# Reshaping a minibinder against acylphosphatase

The surface of acylphosphatase covered by this binder has two neighboring parts. One is a helix bearing aromatic and charged side chains, with a short loop leading into it. The other is the C-terminal stretch, where a strand offers exposed backbone between acidic residues. An 84-residue minibinder lay across both, using its second and third helices.

Target sequence: MTDETLRLTARITGVVQGVGFRYWTARKADELLLKGTVRNSADGSVELVAEGSAADVDSIVKWLHSSRAPGRVENVDFQVSDATGEFDDFRIID

Starting binder sequence: MAEVWREALRLSGGGPLRAPEALVVLVDNLMAVLRRRGLLDREVKRAFFRIVEELLAAPERNEAARRRFLRDFREVLEEIRRRR

Here is the predicted structure of the unmutated complex.
Amino acid sequence: MTDETLRLTARITGVVQGVGFRYWTARKADELLLKGTVRNSADGSVELVAEGSAADVDSIVKWLHSSRAPGRVENVDFQVSDATGEFDDFRIID
Amino acid sequence: MAEVWREALRLSGGGPLRAPEALVVLVDNLMAVLRRRGLLDREVKRAFFRIVEELLAAPERNEAARRRFLRDFREVLEEIRRRR
């Protein structure tokens, strides 16, 4: 009864490009069996879309706010909604 | 495959590949370049995770050890190209 599938959409700002942020996010998502995408945006932010269990979505949100996230995260602007089921893997995209 | 490698190096600033942090930035950009070209599937992604994990777990590796890990990435790239 805890396997509700949610969609996280997040915009991460700070010193987050050129520091391996997409790599570490993808590594974390793989550990949590999340599916979705992470990309660098032209405005210097990183955009994350991740789908998975409520517990695993919560875990990656906590990770983004932790000192373990690479670079320097200054803000995480995120929303949670019902998953679309559109992803079959977690991918770095640009 | 040399084109993919060179593009990833340019995106990474072209600096020396001595520190593990610089290697991770290179892999980050390499994965993005490979994905854009349709060459990054799940198996390749997890192979790169494993290679980076082995590099970061290696204590006080000398320059030869770092060059070996970089060669491993290049060999994966060549295998991908030959199978495409």

All structures and binding effects here were model predictions, and experiments might show otherwise. Each candidate was made from the incumbent, the best design up to that point, and compared with it.

## V24Y

The binder's Val24, in helix 2, rested against the target's Tyr23 and Trp24. With tyrosine in its place, the candidate was expected to be a far weaker binder. No reliable bound arrangement emerged, which suggested that the space beside those rings suited a compact side chain better than another ring.

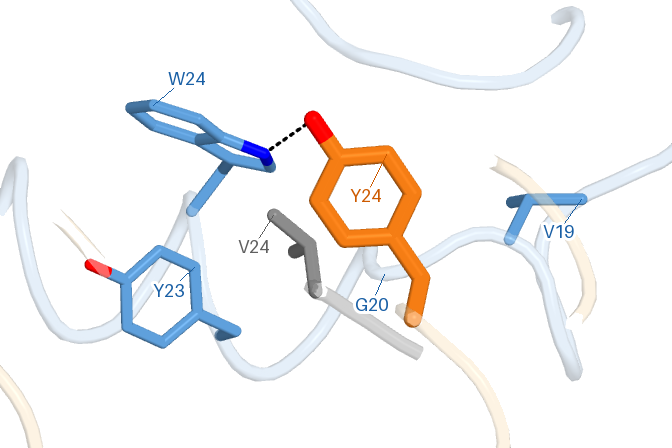
V24Y beside target Val19, Gly20, Tyr23 and Trp24, with the old side chain gray, the new one orange and target residues blue. Dashes in these pictures mark polar contacts in a single prediction; the text goes by what most predictions agree on, which may be fewer bonds.

## R42Q/F49M

In binder helix 3, Arg42 formed a salt bridge with target Asp89, while Phe49 lay across target Tyr23, Ala26, Arg27 and Asp30. Replacing both was expected to weaken binding greatly. The complex could not be modelled with confidence, and losing either the charge or the broad aromatic face could have been responsible.

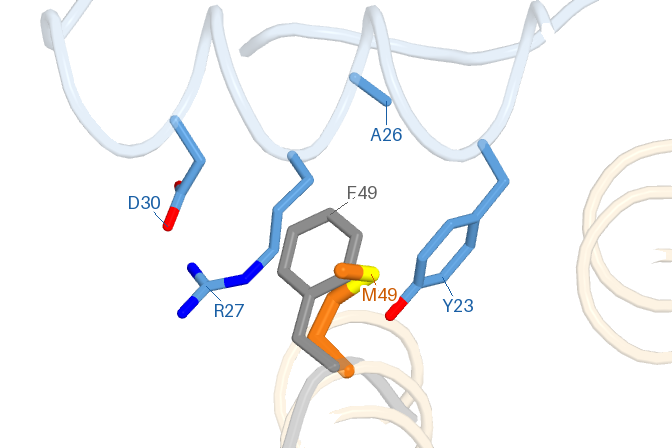
F49M, overlaid on the earlier pose, with target Tyr23, Ala26, Arg27 and Asp30.

## L56M

Further along helix 3, Leu56 touched the target's Trp24. A methionine version was expected to bind about equally well, so the incumbent stayed. Met56 kept that contact and binder Val52 also reached Trp24, but one flexible hydrophobic side chain apparently served much like another.

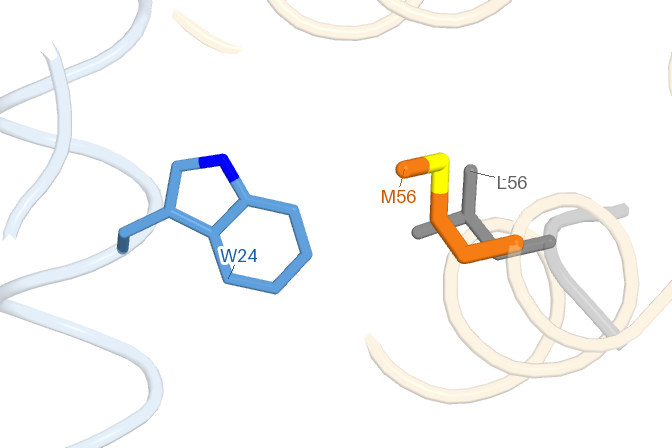
L56M next to target Trp24.

## V25S

Val25, on binder helix 2, covered Gly18 and Val19 in the target's loop. Serine here gave what was expected to be a much weaker binder, with no dependable placement. Its small polar side chain probably could not supply the hydrophobic cover that valine had.

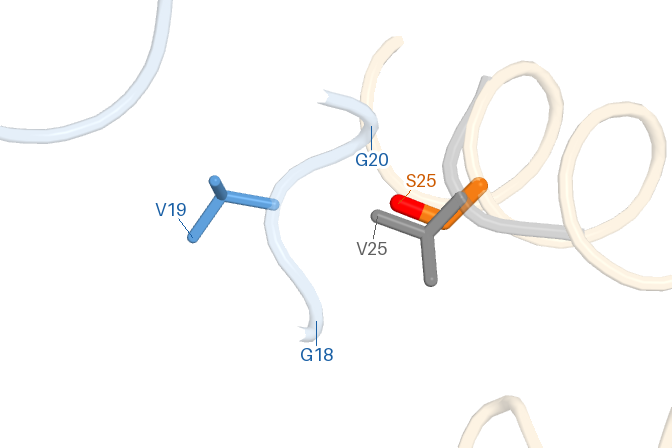
V25S, superimposed on the earlier pose, with target Gly18, Val19 and Gly20.

## R35T/L40E

The binder's Arg35 pressed against target Arg91, bringing like charges together, while Leu40 in the following loop had no consistent target contact. This candidate was expected to be a stronger binder and became the incumbent.

Thr35 still touched Arg91 and added a hydrogen bond to the backbone of target Ile92. Glu40 formed a salt bridge with Arg91, although it also sat near the target's negative Asp89. Exchanging repulsion for attraction around Arg91 plausibly helped, but the two replacements' shares could not be separated.

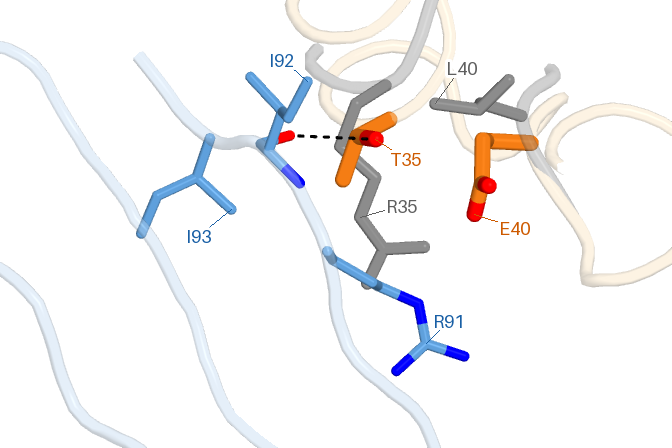
R35T/L40E beside target Arg91, Ile92 and Ile93.

## A32Y/R42H

Ala32 in binder helix 2 touched target Asp94, and binder Arg42 paired with target Asp89. With tyrosine and histidine, far weaker binding was expected, and the binder's position became uncertain. Tyrosine may have crowded the target's C-terminus, while histidine, shorter than arginine and mostly neutral, may have lost the ion pair.

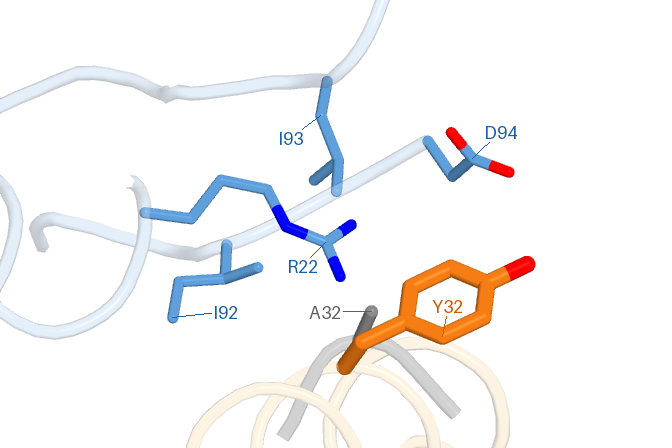
A32Y among target Arg22, Ile92, Ile93 and Asp94.

## E40Q/R46T

These replacements neutralized binder Glu40 and Arg46, the salt-bridge partners of target Arg91 and Asp30 respectively. The result was expected to be a much weaker binder and yielded no trustworthy complex. At least one of those charge pairs probably mattered, though the double change could not show which.

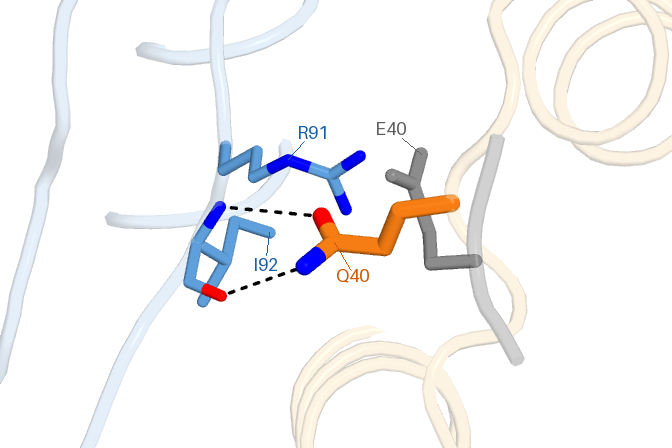
E40Q near target Arg91 and Ile92.

## D28Y/E53Q

The binder's Asp28 nestled against target Gly20, Arg22 and Tyr23, hydrogen bonding to the backbone of the latter two and forming a salt bridge with Arg22. Binder Glu53 paired with target Arg27. Predicted binding fell sharply when both were replaced, leaving no credible docking.

Aspartate suits the start of a helix, where exposed backbone NH groups need acceptors. Tyrosine was unlikely to fill that role on the target's helix, although E53Q may also have contributed.

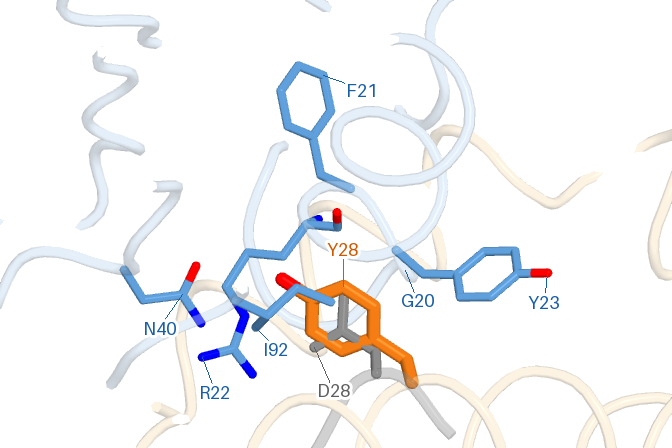
D28Y, overlaid on the earlier pose, with target residues including Gly20, Arg22 and Tyr23.

## F49R/N62S

Binder Phe49 spanned the target helix from Tyr23 to Asp30, whereas the loop residue Asn62 had no regular partner on the target. The arginine and serine candidate was expected to be a far weaker binder. Its bound geometry was unresolved, but putting a flexible charge in place of a well-packed ring seemed the likelier cause.

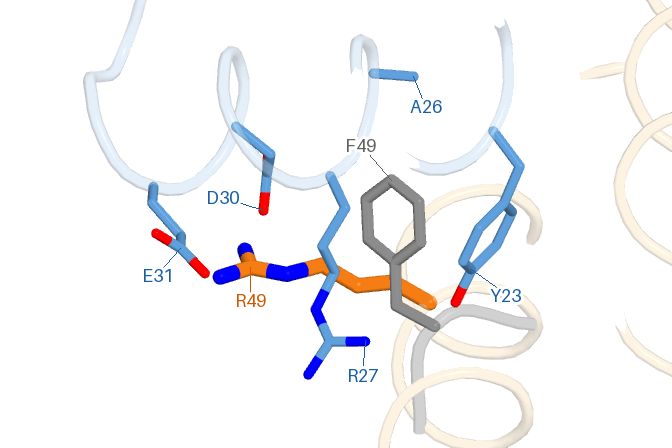
F49R, set on the earlier pose, with target Tyr23, Ala26, Arg27, Asp30 and Glu31.

## R61F

Arg61 sat in a binder loop without lasting target contact. Phenylalanine there was expected to make this incumbent a much weaker binder, and no convincing complex was obtained. The contacts did not explain the result.

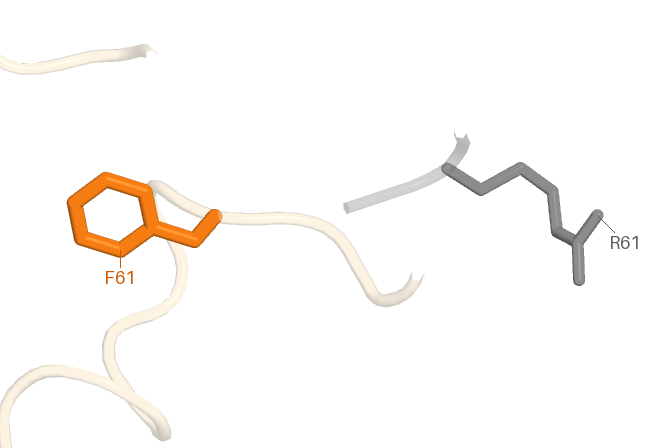
R61F, overlaid on the earlier pose, with no target residue close enough to draw.

## T35N/R36Q

Binder Thr35 touched target Arg91 and hydrogen bonded to the backbone of Ile92, while binder Arg36 paired with target Asp94. Changing both to amide side chains was expected to give a weaker binder.

Asn35 stayed against Arg91 but lost the hydrogen bond, Gln36 made no persistent contact, and binder Ala32 no longer touched Asp94. Together these losses suggested a looser hold on the target's C-terminal stretch.

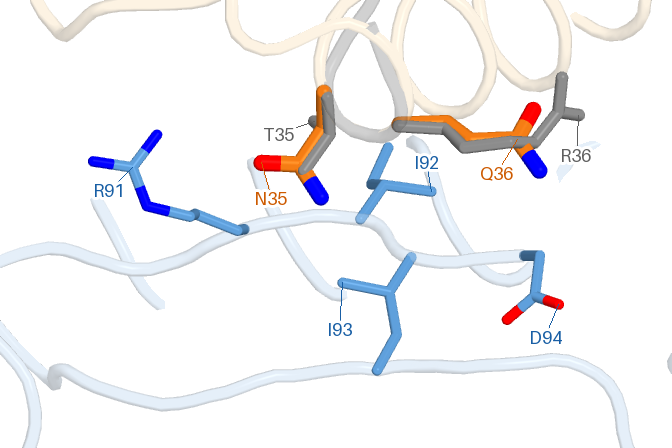
T35N/R36Q along target Arg91, Ile92, Ile93 and Asp94.

## N29D/R42K

Asn29 on binder helix 2 hydrogen bonded to target Arg22, and binder Arg42 bridged to target Asp89. Both replacements were chemically conservative, yet the candidate was expected to be a far weaker binder and could not be placed reliably. Lysine may have lacked arginine's reach, or a new negative charge beside binder Asp28 may have been unfavorable.

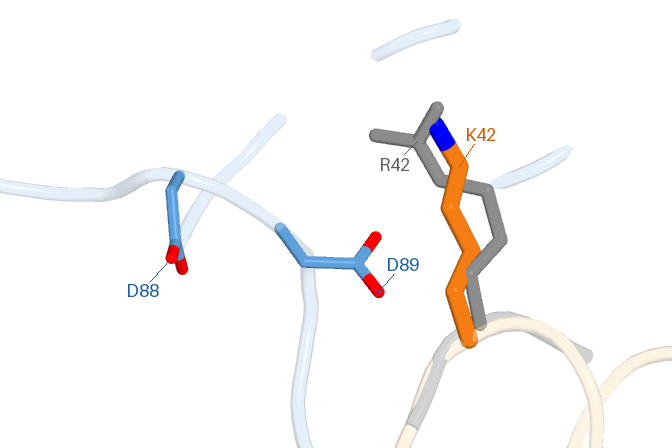
R42K, superimposed on the earlier pose, with target Asp88 and Asp89.

## R36K/V52T

The binder's Arg36 formed a salt bridge with target Asp94, and its Val52 leaned on target Tyr23. Expected binding was essentially unchanged with lysine and threonine, and neither was carried forward.

Thr52, similar in shape to valine, still met Tyr23. Lys36 had no stable contact, and binder Ala32 also lost Asp94. The Asp94 contacts thus looked dispensable, hinting that the cost of T35N/R36Q had come from position 35.

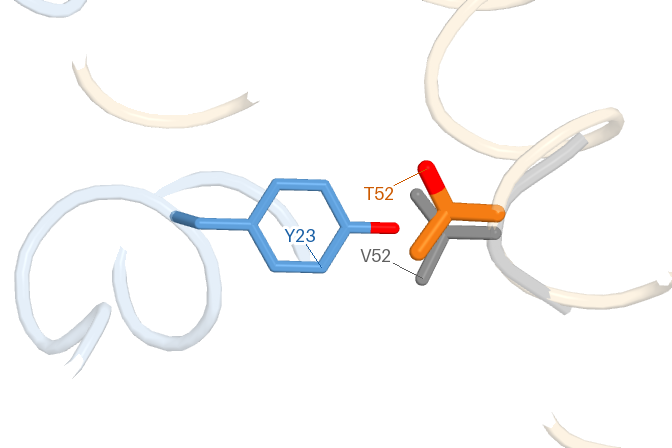
V52T against target Tyr23.

## A19S/L56Y

Ala19 lay in a binder loop with no sustained target contact, while binder Leu56 met target Trp24. The candidate carrying serine and tyrosine was expected to be a stronger binder and took over as incumbent.

Tyr56 rested on Trp24, binder Val52 gained contact with that ring, and Ser19 remained unengaged. A broader aromatic surface against tryptophan was a plausible reason, since L56M had produced the same Val52 contact without benefit. An indirect contribution from Ser19 remained possible.

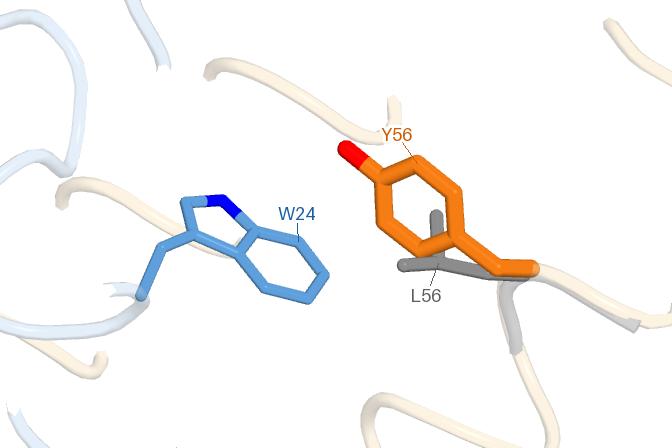
L56Y next to target Trp24.

## N29V/R42E

Binder Asn29 hydrogen bonded to target Arg22, while binder Arg42 now engaged both target Asp89 and the backbone of Asp88. A much weaker binder was expected from this pair of replacements, and no well-defined complex emerged. Valine's side chain cannot hydrogen bond, and glutamate would have faced an acidic loop, so either could have hurt.

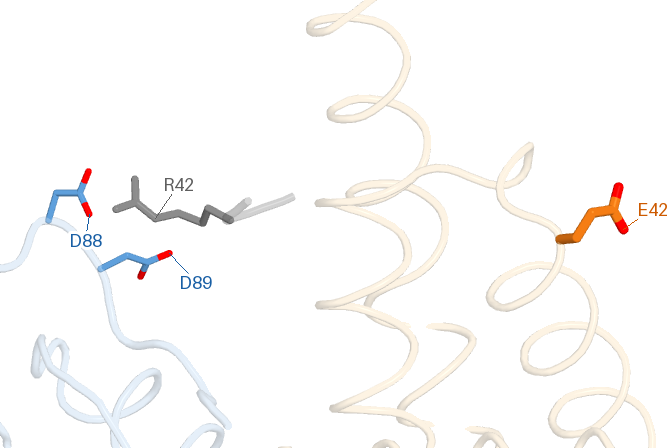
R42E, set on the earlier pose, with target Asp88 and Asp89.

## M31F

Met31 in binder helix 2 touched both parts of the target site, at Tyr23 and Ile92. With phenylalanine, the candidate was expected to be a comparable binder, and the incumbent was retained. Phe31 kept both contacts, although binder Lys45 lost its salt bridge to target Asp30. The space apparently accepted either large hydrophobic residue.

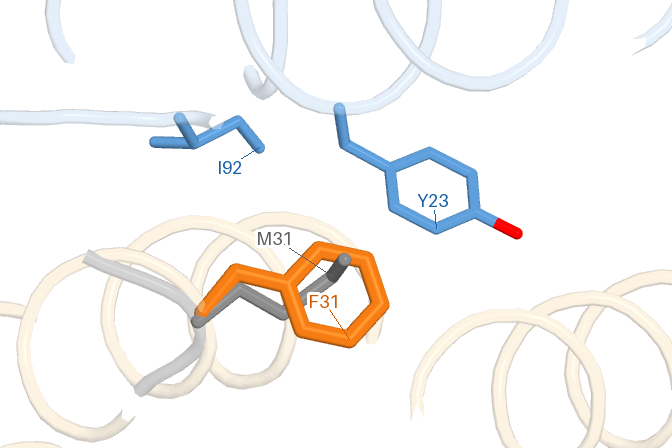
M31F with target Tyr23 and Ile92.

## A32I

In the incumbent, Ala32 sat against target Ile93 and Asp94. Isoleucine was expected to make it a far weaker binder. Ile32 contacted target Arg22, Ile92 and Ile93, but binder Thr35 lost its packing against target Arg91. The added bulk probably disturbed the fit along the strand, a reading consistent with A32Y/R42H.

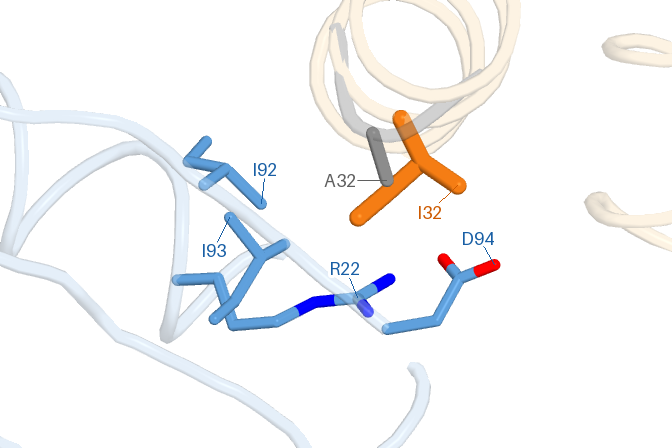
A32I among target Arg22, Ile92, Ile93 and Asp94.

## F49Y/E53D

Binder Phe49 covered target Tyr23, Ala26, Arg27 and Asp30, while binder Glu53 only grazed Arg27. This candidate was expected to be neither clearly stronger nor weaker, so it was not kept.

Tyr49 lost Ala26 but gained a hydrogen bond to Asp30 and a backbone-mediated one with Arg27, and Asp53 formed a salt bridge with Arg27. Meanwhile, binder Arg42 came near the target's similarly charged Lys35. The gains and costs may have cancelled.

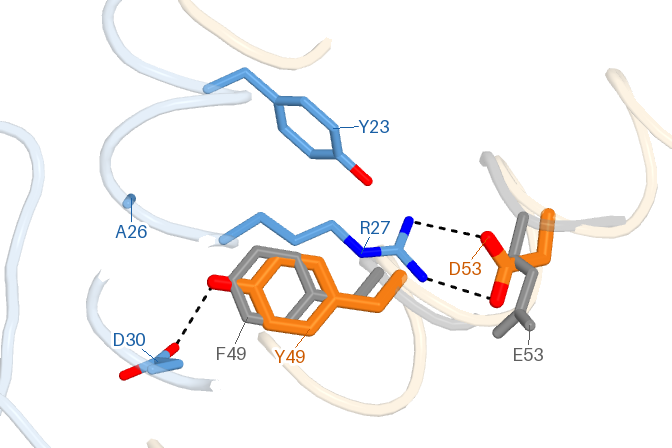
F49Y/E53D with target Tyr23, Ala26, Arg27 and Asp30.

## R61F with Ser19 and Tyr56

The binder's loop residue Arg61, still without a regular target partner, was again replaced by phenylalanine. This time the candidate was expected to be a stronger binder, and it became the incumbent. Phe61 made no consistent target contact either, so the interface explained neither the gain nor the opposite result before A19S/L56Y.

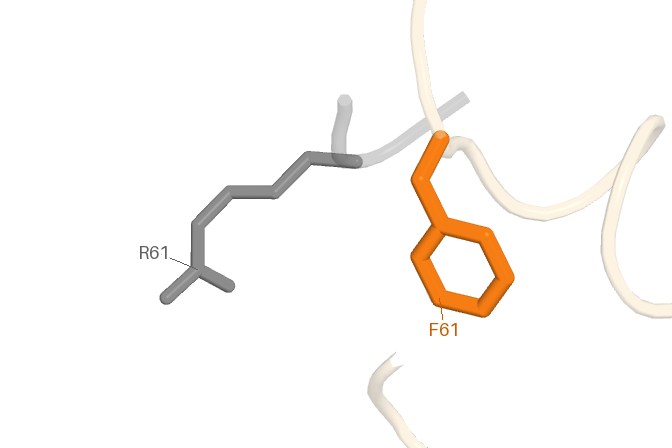
R61F, with no target residue near enough to show.

## The resulting design

The best design carried A19S/R35T/L40E/L56Y/R61F. It was expected to be a far stronger binder than the start, and its interface was predicted with confidence.

Final binder sequence: MAEVWREALRLSGGGPLRSPEALVVLVDNLMAVLTRRGLEDREVKRAFFRIVEELYAAPEFNEAARRRFLRDFREVLEEIRRRR

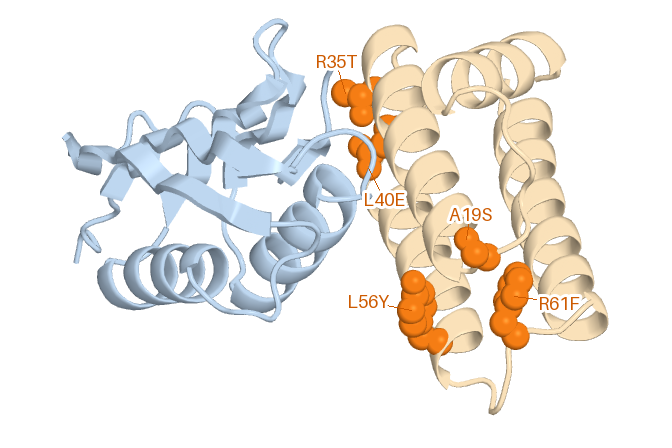
The whole final complex, with the target pale blue, the binder pale orange and side chains that differ from the start as orange spheres.

## What this target wants from a binder

Around the target's Tyr23 and Trp24, the predictions favored hydrophobic cover from binder positions 24, 27, 31, 49, 52 and 56. Position 24 suited compact valine, 31 accepted methionine or phenylalanine, and 49 fared best with an aromatic ring. Position 52 tolerated threonine, and tyrosine at 56 was part of a favored pair. Binder Val25 extended the cover to target Val19.

Polar contacts framed this patch in the favored models. Binder Asp28 capped the target helix, and Asn29 joined it in engaging target Arg22. Binder Thr35 and Glu40 met the target's Ile92 backbone and Arg91, while binder Arg42, Lys45 and Arg46 supplied positive charge toward target Asp89 and Asp30. Every candidate lacking Arg42 was predicted to bind far more weakly, though each carried a second replacement.

The predictions argued against bulk at binder positions 24 and 32 and a small polar residue at 25. With less certainty, because the replacements came in pairs, they also disfavored losing Asp28 or the ring at 49, and placing positive charge beside target Arg91. Extra contacts alone did not ensure better predicted binding, and a replacement outside the interface, such as R61F, had to be judged in the sequence that carried it.